Mutational analysis of a minibinder against a bacterial DUF433 protein

The binder covered a mostly helical surface of its target, a bacterial DUF433 domain-containing protein. Leucines, alanines and a phenylalanine made much of this patch nonpolar, with charged side chains and loops alongside. All structures and effects on binding described here were computed, and however reasonable they appear, none was measured.

Target sequence: MTFTRITIDPVVCTGKPCIRGLRFPVARLLGLLAAGETRESVLNDYPYLEREDIDEALRYAAFLAEDEAVELHPSVPAK

Starting minibinder, 76 residues: SEAEARRQRREVREILPKAVALILDMFKEAEDPETIRELDEGVDEVPKIVLGVRRDPKGALRRSRALLEAMEELAQ

The binder met the target through its helices 1 and 2. Each mutant was built on, and compared with, the running best, initially the starting design.

L24W, in helix 1, was predicted to impair binding severely. The leucine had rested against target D55 and R59, whereas the tryptophan mutant could not be placed reliably on the target. The indole was probably too large for this site, and L24 was retained.

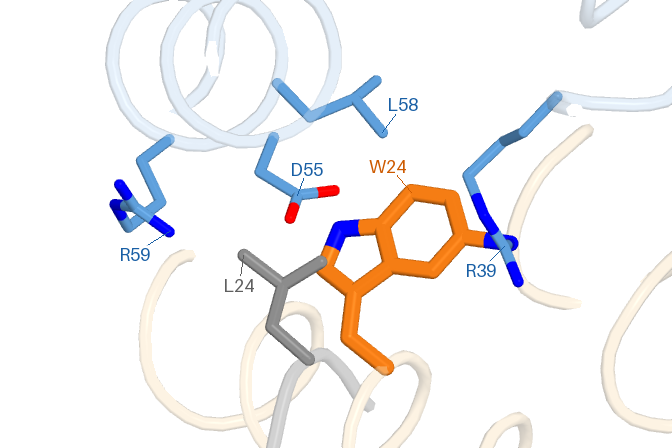
L24W, with the old side chain in gray, the new one in orange and target R39, D55, L58 and R59 in blue. Dashes in these pictures mark polar contacts in a single prediction; the discussion ignores those that don't recur across predictions.

With D40H, in helix 2, computed binding also went down sharply. The aspartate had lain against target T38, and histidine left no well-defined binding mode. Either the added bulk or the lost negative charge near target R39 may have been responsible. D40 stayed.

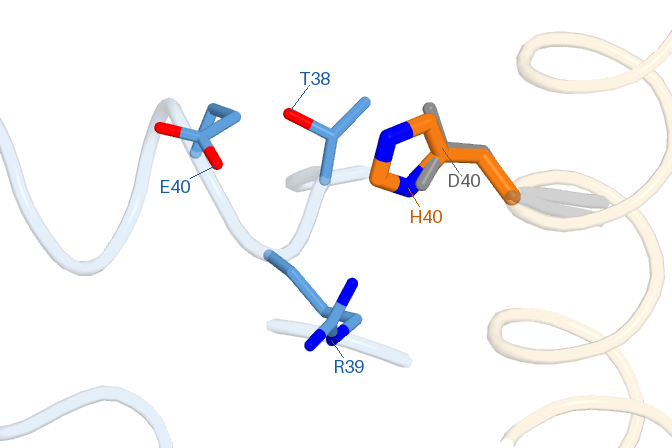
D40H overlaid on the earlier design's pose, with target T38, R39 and E40.

R10N left predicted binding essentially unchanged and was not kept. The helix 1 arginine had no consistent partner on the target, and asparagine only grazed target E66, suggesting a peripheral position.

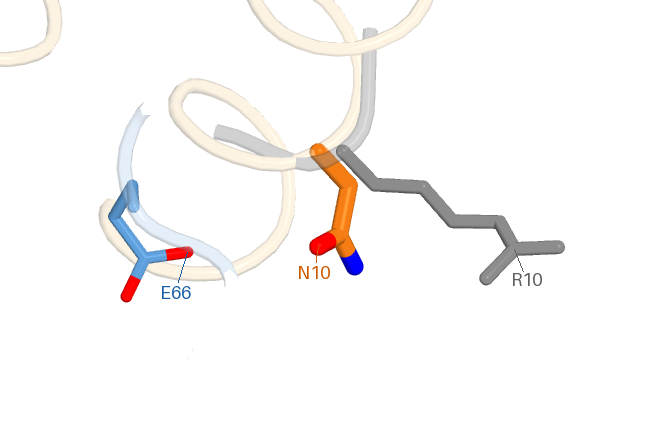
R10N with target E66.

V46F was predicted to destabilize the complex greatly and was discarded. The helix 2 valine had contacted target L58, but with phenylalanine the arrangement of the two chains became uncertain. Both side chains are nonpolar, so the likelier problem was fitting a rigid ring between the helices.

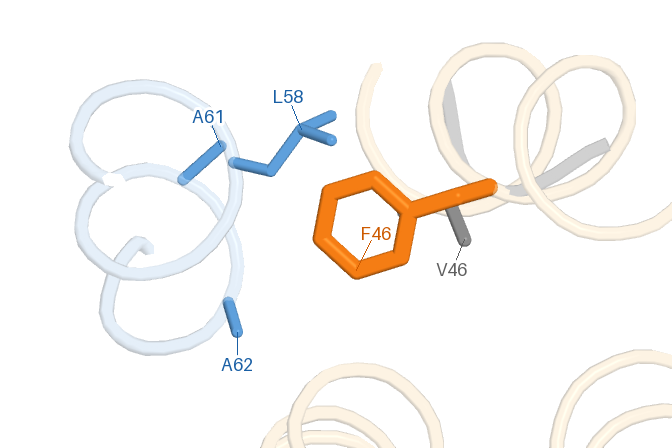
V46F with target L58, A61 and A62.

The helix 1 mutant V12L was predicted to bind better and became the running best. The contacts did not explain this, since valine had only brushed target A65 and leucine made no persistent contact. One possibility is that leucine, which favors helices more than the β-branched valine does, steadied helix 1.

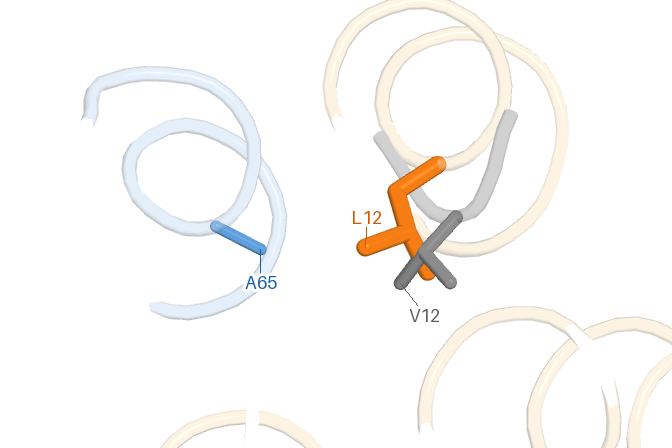
V12L with target A65.

Predicted binding was greatly reduced by P47M, in helix 2, which was dropped. Methionine met the same target residues as proline, L30, L33 and A34, but neighboring contacts shifted. Binder V43 lost target R39, binder D44 drew back from target L33 and G36, and binder V53 reached target A65. The longer side chain may have wedged the helix away from its seat.

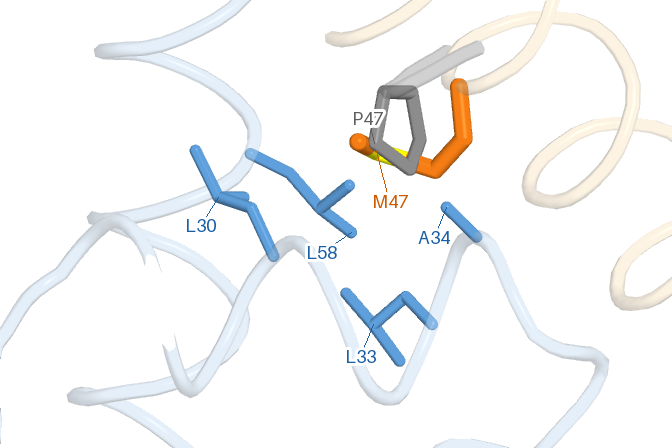
P47M with target L30, L33, A34 and L58.

P47A, at the same position, was predicted to improve binding and was carried forward with V12L. Alanine still sat against target L30, L33 and A34, while binder V50 and L51 gained target L30 and binder V20 gained target A62. Binder V43 and D44 lost the same contacts as in P47M, so those losses alone could not explain the methionine result. Alanine probably suited a tight space while restoring the backbone hydrogen bond that proline cannot donate.

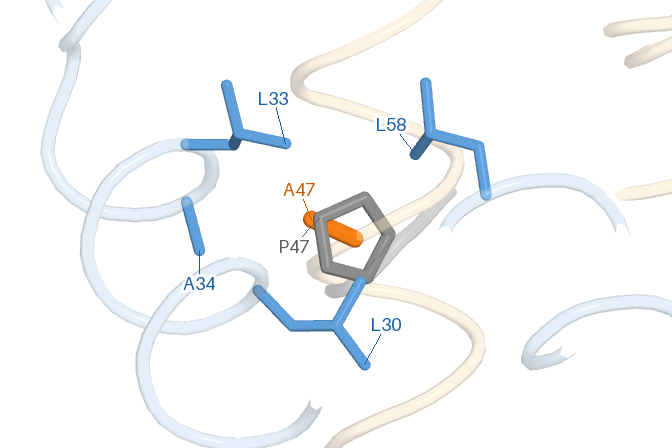
P47A with target L30, L33, A34 and L58.

Computed binding went up with P17E, in helix 1, and the mutation joined the running best. Proline had contacted target A62, whereas glutamate lay against target F63. Binder L12 now reached target A65, and target A62 gained binder R13 while losing binder V20. Glutamate formed no salt bridge, so the benefit more plausibly came from a more regular helix and adjusted packing than from charge.

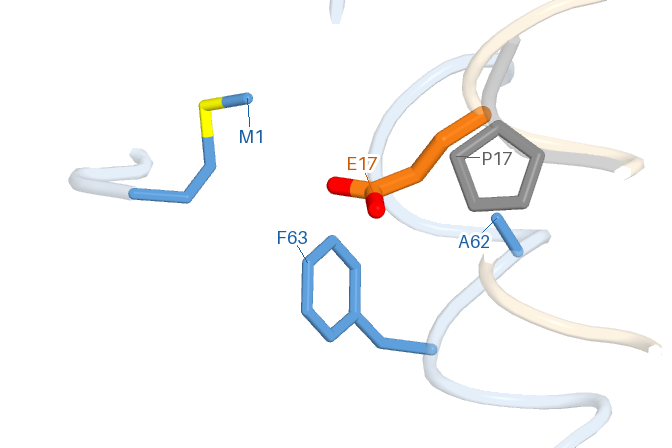
P17E with target M1, A62 and F63.

D44S made no appreciable difference to predicted binding and was not adopted. The helix 2 aspartate had only skimmed target L33 through G36, while serine hydrogen-bonded to the backbone of L33 and A34. These bonds may have done little more than replace bonds to water.

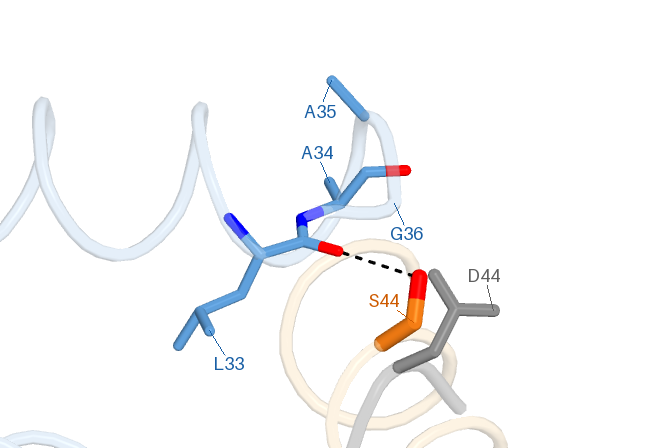
D44S with target L33, A34, A35 and G36.

The E17F mutant was predicted to bind worse, so glutamate remained. Phenylalanine kept the contact with target F63 and added M1 and A62, but binder R13 lost target A62. The ring may have crowded its neighbor, or been too exposed to repay its hydrophobicity.

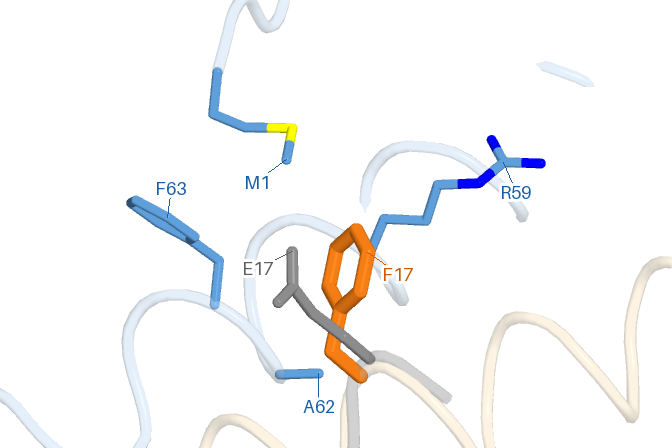
E17F with target M1, R59, A62 and F63.

Predicted binding was about the same with L51M, in helix 2, and leucine was kept. Methionine preserved the contact with target L30 and extended to G31 and L72, while binder V50 lost target L30. The gains and the loss may have offset each other.

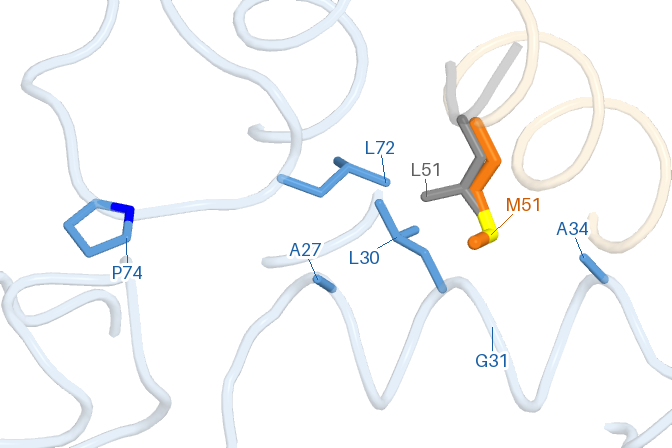
L51M with target A27, L30, G31, A34, L72 and P74.

D44A was predicted to be neutral and was set aside. Alanine made only glancing contact with target L33 and A34, much as aspartate had with that stretch, which implied that the carboxylate contributed little.

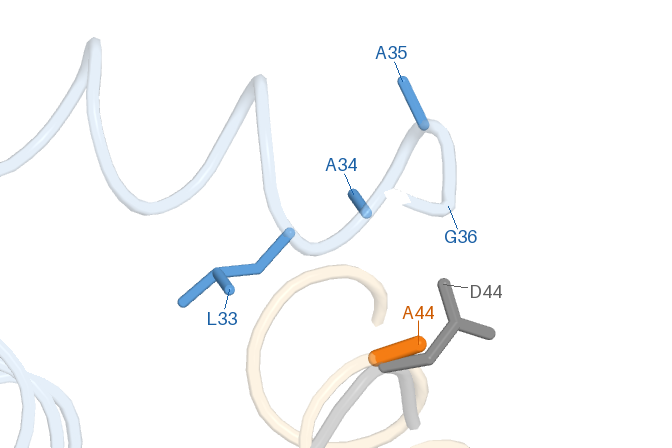
D44A with target L33, A34, A35 and G36.

V50W, in helix 2, was predicted to destabilize the complex and was rejected. Valine had nestled among target L30, A61 and A65. Tryptophan kept L30 and A61, gave up A65 and reached A27 and L64. Binder V46 regained target L58, but binder E17 lost target F63 and binder L51 lost target L30. Changes on both helices suggested that the bulky ring shifted the whole binder.

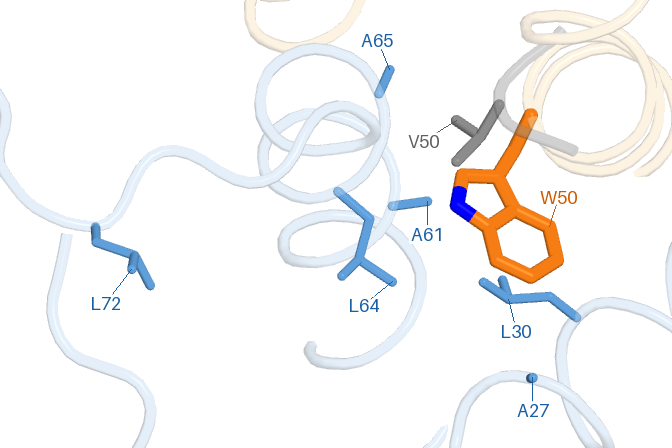
V50W with target A27, L30, A61, L64, A65 and L72.

With V50R, computed binding again went down, and valine stayed. Arginine contacted target L30, A61 and L64, hydrogen-bonded to the A61 backbone and formed a salt bridge with target E68. However, valine's contact with A65 disappeared, and binder R13 and E17 lost target A62 and F63, respectively. The new polar bonds apparently did not compensate for placing a long, charged side chain on a nonpolar patch.

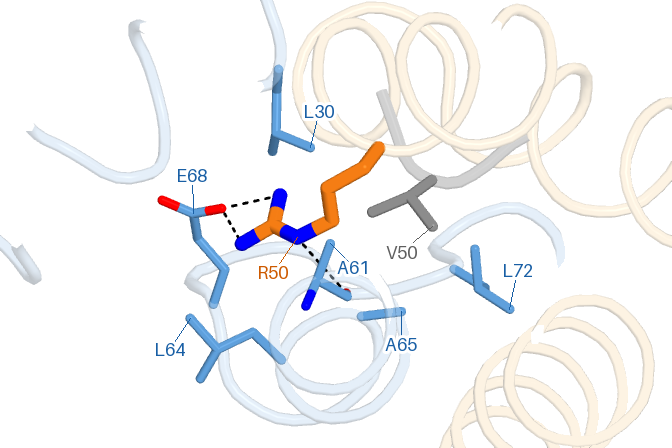
V50R with target L30, A61, L64, A65, E68 and L72.

D44F left computed binding roughly level and was not carried forward. Where aspartate had made light contact, the ring lay along target L33, G36, E37 and T38, and binder R54 reached target E71. In exchange, binder R13, E17 and V50 lost target A62, F63 and L30, respectively. Together with serine and alanine, this result marked position 44 as tolerant.

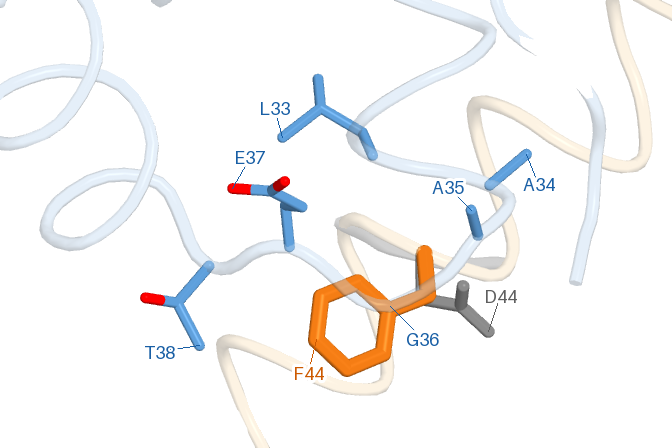
D44F with target L33, A34, A35, G36, E37 and T38.

R10K had no clear effect on predicted binding, and arginine remained. Both side chains were positively charged and only skirted target E66, consistent with the earlier indifference to asparagine here.

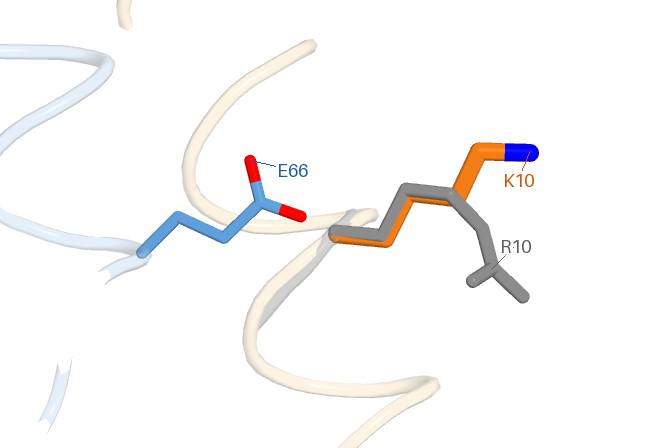
R10K with target E66.

The L51I mutant was predicted to bind about as well as the running best and did not replace it. Isoleucine held leucine's contact with target L30 and added target P74, suggesting that nonpolar side chains of similar size served equally well.

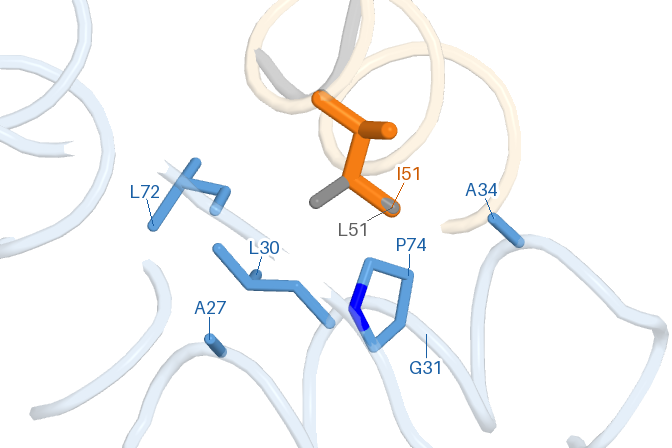
L51I with target A27, L30, G31, A34, L72 and P74.

The best design overall combined V12L, P17E and P47A. It was predicted to bind far better than the starting design, and its interface was modelled with confidence.

Final sequence: SEAEARRQRRELREILEKAVALILDMFKEAEDPETIRELDEGVDEVAKIVLGVRRDPKGALRRSRALLEAMEELAQ

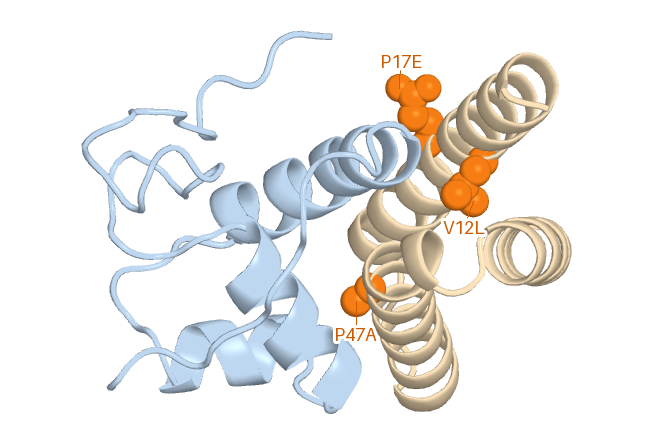
The final complex, with the target in pale blue, the binder in pale orange and the side chains that differ from the start as orange spheres.

For this target, the predictions favored two helices without prolines at binder positions 17 and 47, presenting small or medium nonpolar side chains. On helix 2, V43, A47, V50 and L51 covered target L30, L33, A34, L58, A61 and A65. On helix 1, L12, L16, V20 and L24 ran along the target helix from A65 to D55. Charged binder residues completed the interface: R13 formed a salt bridge with target E66, E17 lay against target F63, D40 met target T38, and R54 hydrogen-bonded to the backbone of target E68.

Among the residues compared, the predictions preferred alanine at binder position 47, valine at 46 and 50, leucine at 12 and 24, glutamate at 17 and aspartate at 40. Positions 10 and 44 accepted every substitution tried, and position 51 accepted methionine or isoleucine. The changes to avoid, by prediction, were aromatic rings at 17, 24, 40, 46 and 50, methionine at 47 and arginine at 50, even where the larger side chain touched more of the target.